The target is a hydrolase of the HAD (haloacid dehalogenase) family. Its binding site centres on a strand that can pair with a strand of the binder, flanked by a loop on one side and a helix on the other.

Target sequence: MKTILVDAVQTFVIEDAGIFGEMQDLLERYPNKKIILTNANDEEMEKFGLHDMPYPVFTLKHEPDKTDPKFFKTMLKNFNLQAQDVIYFEHNPEAVKSAQSVGITAYHYDAEERDLEALKRFLDENA

Starting minibinder, 65 residues: MSLVERALELARRLAAARLAAGEDRIAVTVEVEADIDDGPFGVDVSLYRTRDGRPRYALAFRRRQ

This is the structural model for those sequences.
Amino acid sequence: MKTILVDAVQTFVIEDAGIFGEMQDLLERYPNKKIILTNANDEEMEKFGLHDMPYPVFTLKHEPDKTDPKFFKTMLKNFNLQAQDVIYFEHNPEAVKSAQSVGITAYHYDAEERDLEALKRFLDENA
Amino acid sequence: MSLVERALELARRLAAARLAAGEDRIAVTVEVEADIDDGPFGVDVSLYRTRDGRPRYALAFRRRQ
């Protein structure tokens, strides 16, 4: 059973609106563990309400950002996971590429379209 | 034991009195030793409960250097 890695701002959290409720409802259909991955520092954690999430939150406070593969190497090591143990979805295509470079199966979620049916297909095929 | 699990265990020990007092969101900082290649991390840990009462956490890892 895979751990589902979830991007925060512009994906699970909509700026100025909080949690994207329909996405949370979708993710709750899966018994898989979920971890929210963010670049947030302390100020951003507060600004975006990331201390109130229904899933654990992990950040390196921009040191480095998710666009650097070292973010994912560190995240996997700190959780004692391997790349084949996780799947990921994320709005920033450079972060998707970064995760893929370390072997993570990753889906580029379009934050403008908010296509939850496409996301559901990705989760059904890979989770 | 993963580094995350070690950080959580330390955080829960530090927060024990506050948890017993019924605080619903607690923030502490702990230090955990990583492998020689990663160096030590400072970890800010937030412990809280969702509105339906489930315990949750947030972690921010920082390299100590």

The binder's third strand makes backbone hydrogen bonds with target Val57 and Thr59. Its second strand meets the target loop around His51, and its amino terminus rests against target Asn78 and Phe79. All structures and binding outcomes here are computed rather than measured. Each mutant alters the running best, initially the starting binder, and is compared with it.

What's the binding verdict on leucine in place of Phe61?

Prediction: Unfavorable, with weaker binding expected. On the binder's third strand, Phe61 lies against target Phe58 and Asn78 while its backbone bonds to target Thr59. The leucine mutant cannot be placed reliably on the target. Leucine is hydrophobic too, so the broad aromatic face may be what matters.

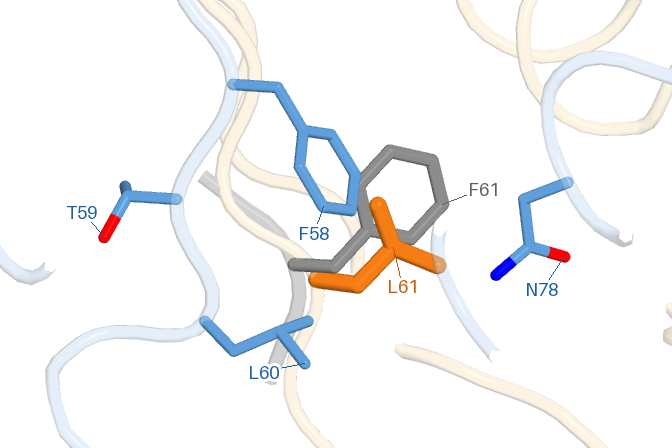
Leucine (orange) in place of binder Phe61 (gray), with target Phe58, Thr59, Leu60 and Asn78 (blue). Throughout, dashed lines are the polar contacts of just the one model drawn; the description keeps to bonds found in a majority of the models.

With aspartate in place of Ile36, would binding to the target suffer?

Prediction: No, modelled binding improves, and this mutant becomes the running best. Ile36, in a binder loop, has no lasting contact with the target, whereas aspartate forms a salt bridge with target Lys77. An acid suits that positive charge, but binder Asp35 loses its own bridge to the same lysine, so the exchange only partly explains the gain.

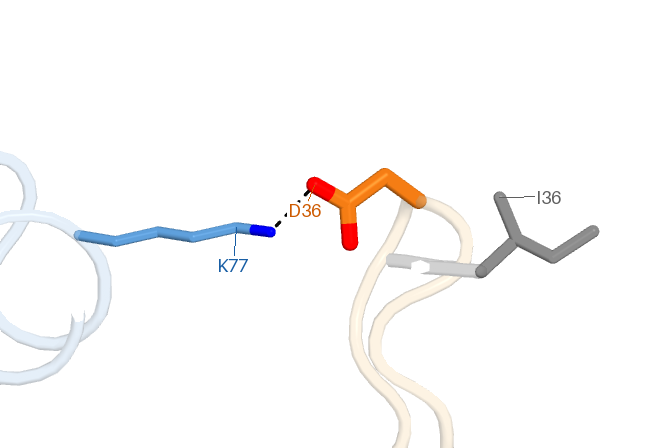
Aspartate in place of binder Ile36, with target Lys77.

Does tryptophan in place of Tyr57 compromise recognition of the target?

Prediction: Yes, recognition is severely compromised, and tyrosine stays. Both rings rest on target Pro56, but with tryptophan this third-strand position loses its backbone hydrogen bond to target Val57. Binder Ser46, Tyr48 and Ala58 also lose contacts with target His51, Asp52 and Val57, respectively. The larger ring may push the paired strands out of alignment.

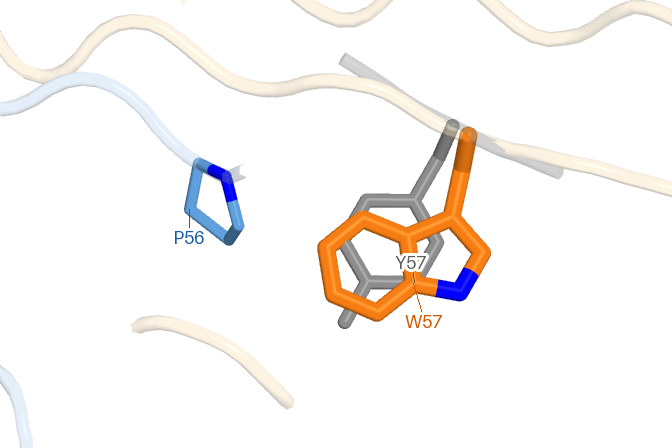
Tryptophan in place of binder Tyr57 beside target Pro56, with the old binder laid onto the new pose.

Do tryptophan in place of Val4 and methionine in place of Phe61 give better affinity than the running best has?

Prediction: No, predicted affinity is far poorer, and neither is kept. Val4, in the binder's helix, nestles against target Asn78 and Phe79 and bonds to the Asn78 backbone. Binder Phe61 touches that same asparagine. No dependable bound structure emerges, perhaps because packing around the target helix is upset, though neither mutation can be blamed alone.

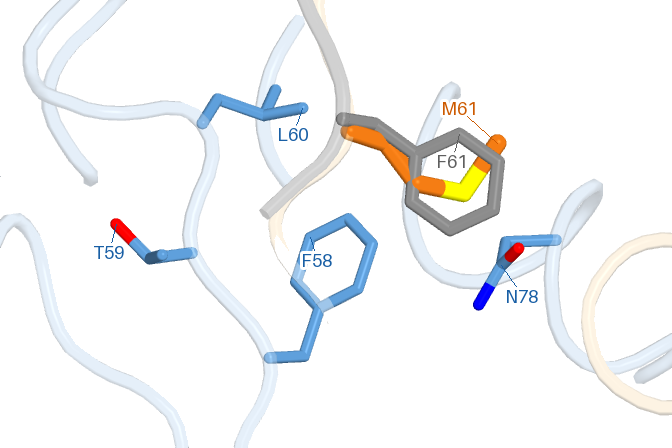
Methionine in place of binder Phe61, with target Phe58, Thr59, Leu60 and Asn78.

Would you expect arginine in place of Leu14 to destabilise the binder–target complex?

Prediction: No, the complex is likely stabilised, and Arg14 joins Asp36 in the running best. Neither side chain at this position in the binder's helix touches the target consistently. Binder Arg56 gains contact with target Tyr55, so the benefit may be indirect, but the contacts do not show how it arises.

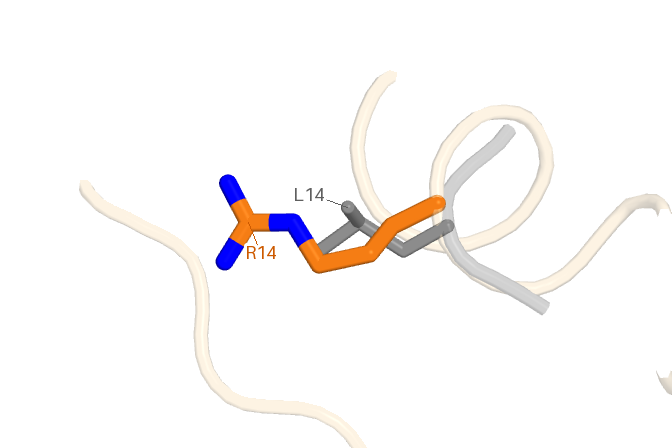
Arginine in place of binder Leu14, with no target residue near enough to draw.

What's the binding verdict on glutamate in place of Asp38 together with proline in place of Arg56?

Prediction: Unfavorable, with much weaker binding expected, so both are dropped. Binder Asp38 forms a salt bridge from its loop to target Lys77, which glutamate only grazes. On the third strand, Arg56 bonds to the backbone of target Pro54 and lies against Pro54 and Tyr55, whereas proline merely brushes target Met53. Contacts from binder Phe41, Ser46 and Tyr48 are lost too. Proline lacks a backbone amide hydrogen and may distort the strand, but its effect is not isolated.

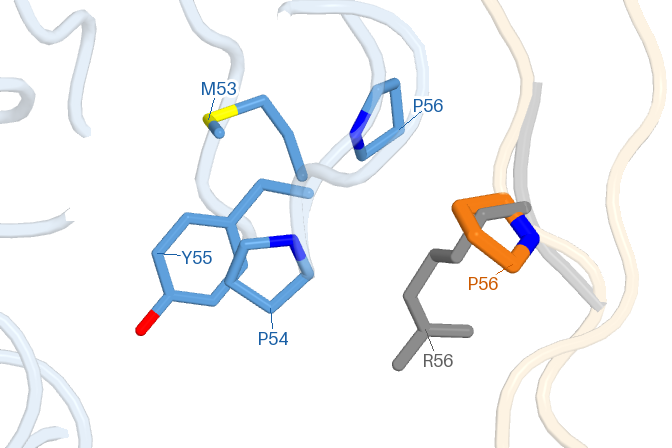
Proline in place of binder Arg56, with target Met53, Pro54, Tyr55 and Pro56.

With Arg14 now in the binder, would binding suffer from tryptophan in place of Tyr57?

Prediction: Yes, modelled binding again suffers greatly, and tyrosine stays. Tyrosine supports packing on target Pro56 and strand pairing with target Val57, while this mutant finds no convincing placement. The extra bulk seems a poor fit in either background.

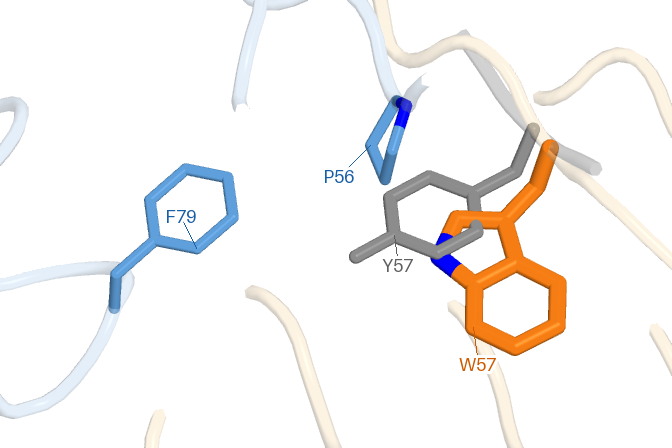
Tryptophan in place of binder Tyr57, with target Pro56 and Phe79.

Do phenylalanine in place of Leu3 and valine in place of Arg25 compromise recognition of the target?

Prediction: Yes, recognition is badly compromised, and neither is kept. Leu3, in the binder's helix, touches target Asn78 and bonds to its backbone. Arg25, in a binder loop, forms a salt bridge with target Glu46 and leans on target His51. Valine cannot supply that charge, but the mutant's position on the target is too uncertain to show which mutation does the harm.

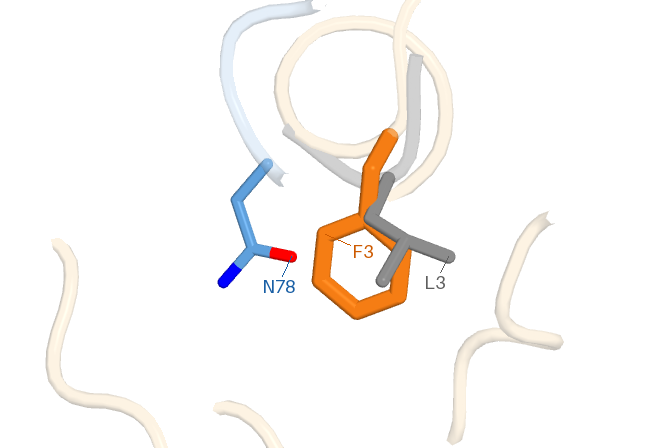
Phenylalanine in place of binder Leu3, with target Asn78.

Do tyrosines in place of both Ala58 and Leu59 give better affinity than the running best has?

Prediction: No, computed affinity is far poorer, and the running best stands. In the middle of the binder's pairing strand, Ala58 touches target Val57, and Leu59 makes backbone bonds with target Val57 and Thr59. The mutant yields no trustworthy complex. The added rings may keep the backbones from coming close enough to pair.

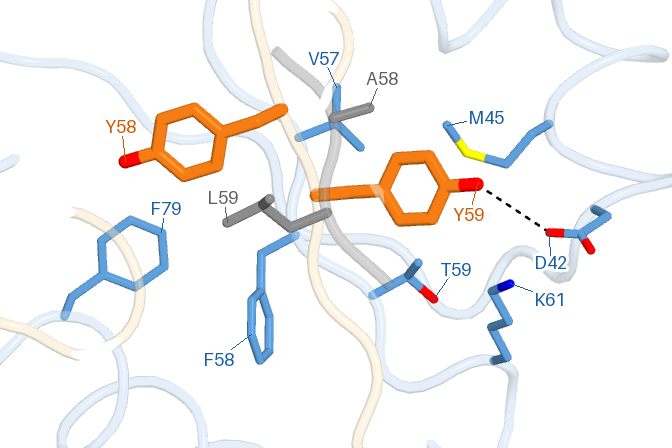
Tyrosines in place of binder Ala58 and Leu59, with target residues including Met45, Val57, Phe58 and Thr59.

Would you expect alanine in place of Tyr57 to destabilise the complex?

Prediction: Yes, the complex is likely much less stable, so tyrosine remains. Alanine removes the ring that covers target Pro56, and no reliable binding arrangement is found. Since tryptophan also fares badly, this position appears to need a side chain close to tyrosine in size and shape.

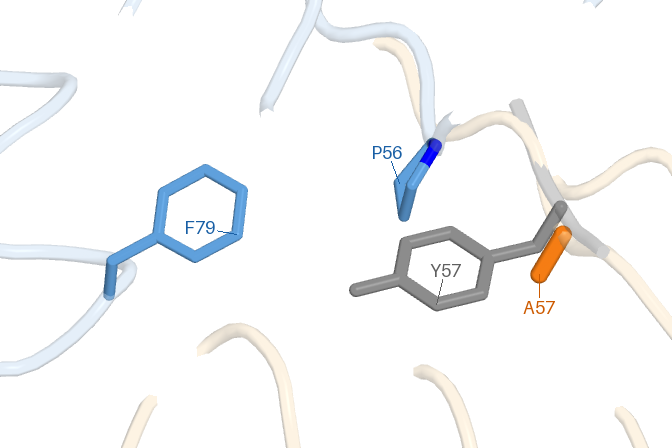
Alanine in place of binder Tyr57, with target Pro56 and Phe79 and the mutant laid onto the earlier design's pose.

What's the binding verdict on glutamine in place of Phe61?

Prediction: Unfavorable, with far weaker binding expected, and phenylalanine stays. Glutamine keeps the backbone bond to target Thr59 and adds a hydrogen bond to target Asn78, but gives up the ring's packing on target Phe58 and Asn78. Binder Phe41 and Arg56 also part from target Thr74 and Tyr55, respectively. Taken with the leucine result, this suggests that neither a polar nor an aliphatic group replaces the ring.

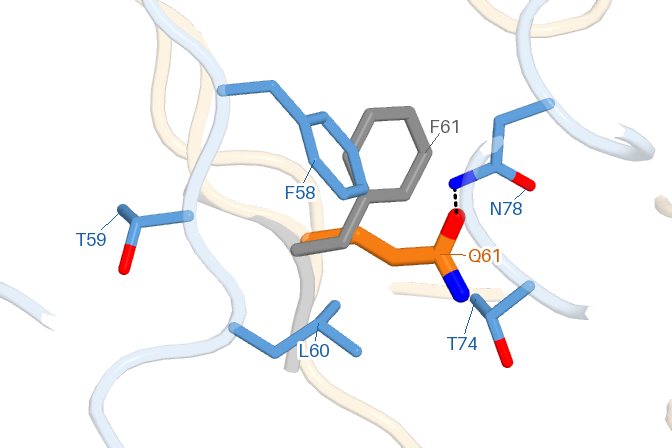
Glutamine in place of binder Phe61, with target Phe58, Thr59, Thr74 and Asn78.

With valine in place of Ser2, would binding to the target suffer?

Prediction: Yes, modelled binding suffers greatly, and serine is retained. Ser2 sits just before the binder's helix, against target Phe79. Valine might seem a good partner for that ring, yet the mutant has no well-defined bound position. Serine often caps the start of a helix, a role valine fills poorly, but the contacts do not establish the cause.

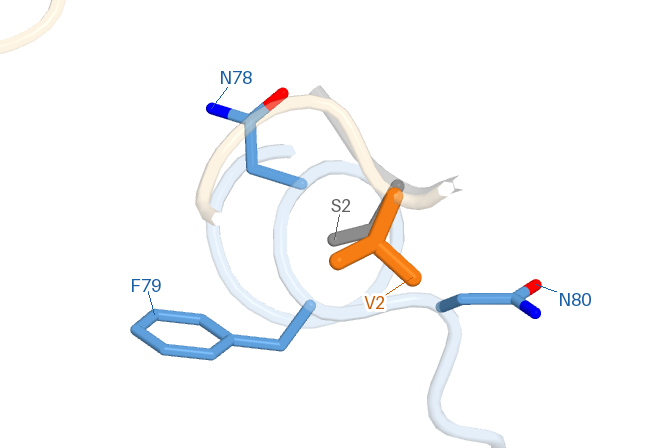
Valine in place of binder Ser2, with target Asn78, Phe79 and Asn80.

Do glutamine in place of Tyr48 and tyrosine in place of Arg63 compromise recognition of the target?

Prediction: Yes, recognition is severely compromised, and both are dropped. On the binder's second strand, Tyr48 lies against target His51 and Asp52 and bonds to the backbone of target Met53. Glutamine instead hydrogen-bonds to Asp52 and the His51 backbone. On the third strand, Arg63 hardly reaches target Thr74, while tyrosine bonds to it and contacts target Lys70. Binder Arg54 gains a salt bridge to target Glu28, but binder Arg56 loses its hold on target Pro54 and Tyr55. The new contacts apparently fail to offset the losses along the target loop.

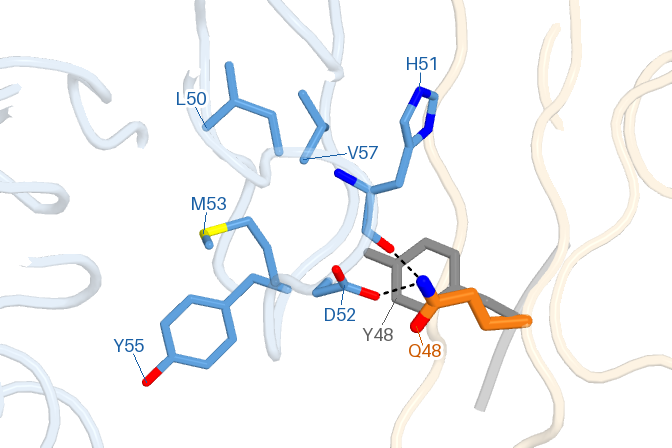
Glutamine in place of binder Tyr48, with target residues including His51, Asp52 and Met53.

Does tyrosine in place of Arg25 give better affinity than the running best has?

Prediction: No, predicted affinity is poorer, so arginine stays. Tyrosine still rests on target His51 and adds a hydrogen bond to it, but the salt bridge to target Glu46 disappears, as does the contact between binder Arg56 and target Tyr55. The charge pair seems worth more than the added bond.

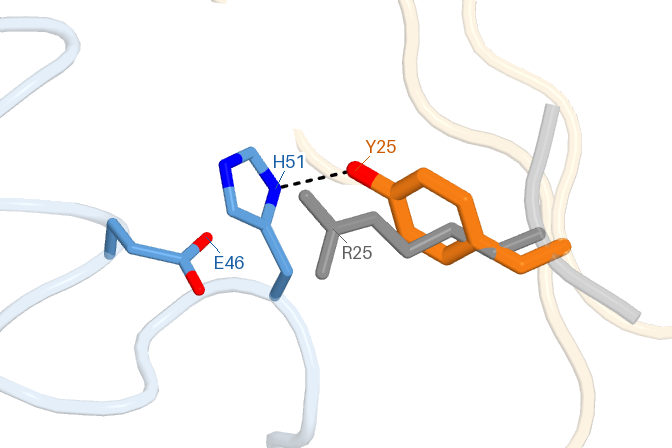
Tyrosine in place of binder Arg25, with target Glu46 and His51.

Would you expect leucine in place of Phe41 and tryptophan in place of Ala58 to destabilise the complex?

Prediction: Yes, the complex is likely far less stable, and neither is kept. Phe41, on the binder's second strand, contacts target Thr74, and binder Ala58 contacts target Val57. The mutant cannot be positioned with confidence. Both mutants with a large ring at binder position 58 fare badly, which suggests crowding, although each carries another mutation.

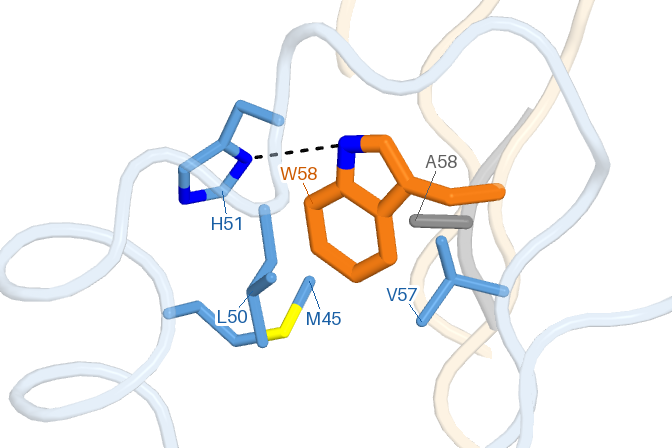
Tryptophan in place of binder Ala58, with target Met45, Leu50, His51 and Val57.

What's the binding verdict on tryptophan in place of Phe41 together with methionine in place of Leu59?

Prediction: Favorable, with stronger binding expected, and both are carried forward. Tryptophan rests on target Thr74 as phenylalanine does, and methionine preserves the backbone bonds to target Val57 and Thr59. A broader ring or a more flexible chain may fit more snugly, but the unchanged contacts neither explain the gain nor assign it to either mutation.

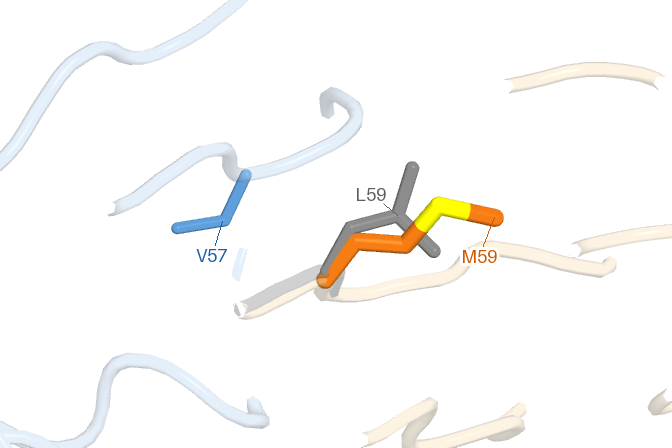
Methionine in place of binder Leu59, with target Val57.

The best design overall carries Arg14, Asp36, Trp41 and Met59. Its interface is modelled with confidence, and it is predicted to bind far better than the starting binder.

Its sequence: MSLVERALELARRRAAARLAAGEDRIAVTVEVEADDDDGPWGVDVSLYRTRDGRPRYAMAFRRRQ

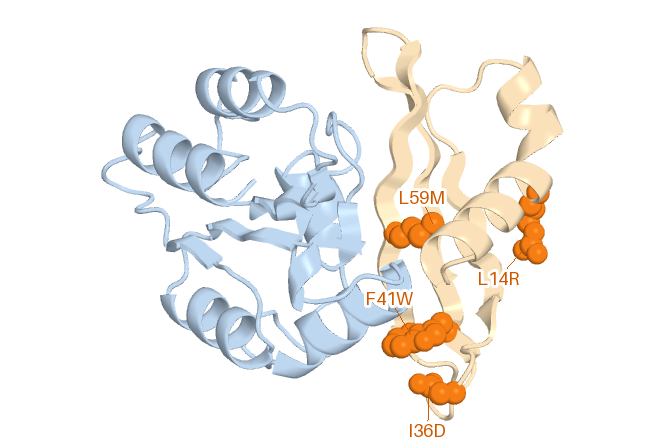
The whole final complex, with the target pale blue, the binder pale orange and side chains that differ from the start as orange spheres.

Against this target, the predictions favor a binder strand that pairs with target Val57 and Thr59, with tyrosine at binder position 57 against target Pro56, phenylalanine at 61 against target Phe58 and Asn78, and probably a small residue at 58. Along the target loop from His51 to Tyr55, they favor keeping binder Ser46, Tyr48 and Arg56, with a positive charge at binder position 25 to meet target Glu46.

Around the target helix, they favor binder Ser2, Leu3 and Val4, and acidic loop residues near target Lys77, although the bridge from binder Asp36 does not persist in the final model as the one from Asp38 does. Binder Trp41 and Met59 are favored as a pair, and Arg14 without any steady contact of its own.

The changes to avoid in the binder are a much larger or smaller side chain at 57, loss of the ring at 61, loss of the charge at 25 and valine at 2. Bulky rings at 58, proline at 56 and glutamine at 48 also look unfavorable, though each is seen only alongside another mutation.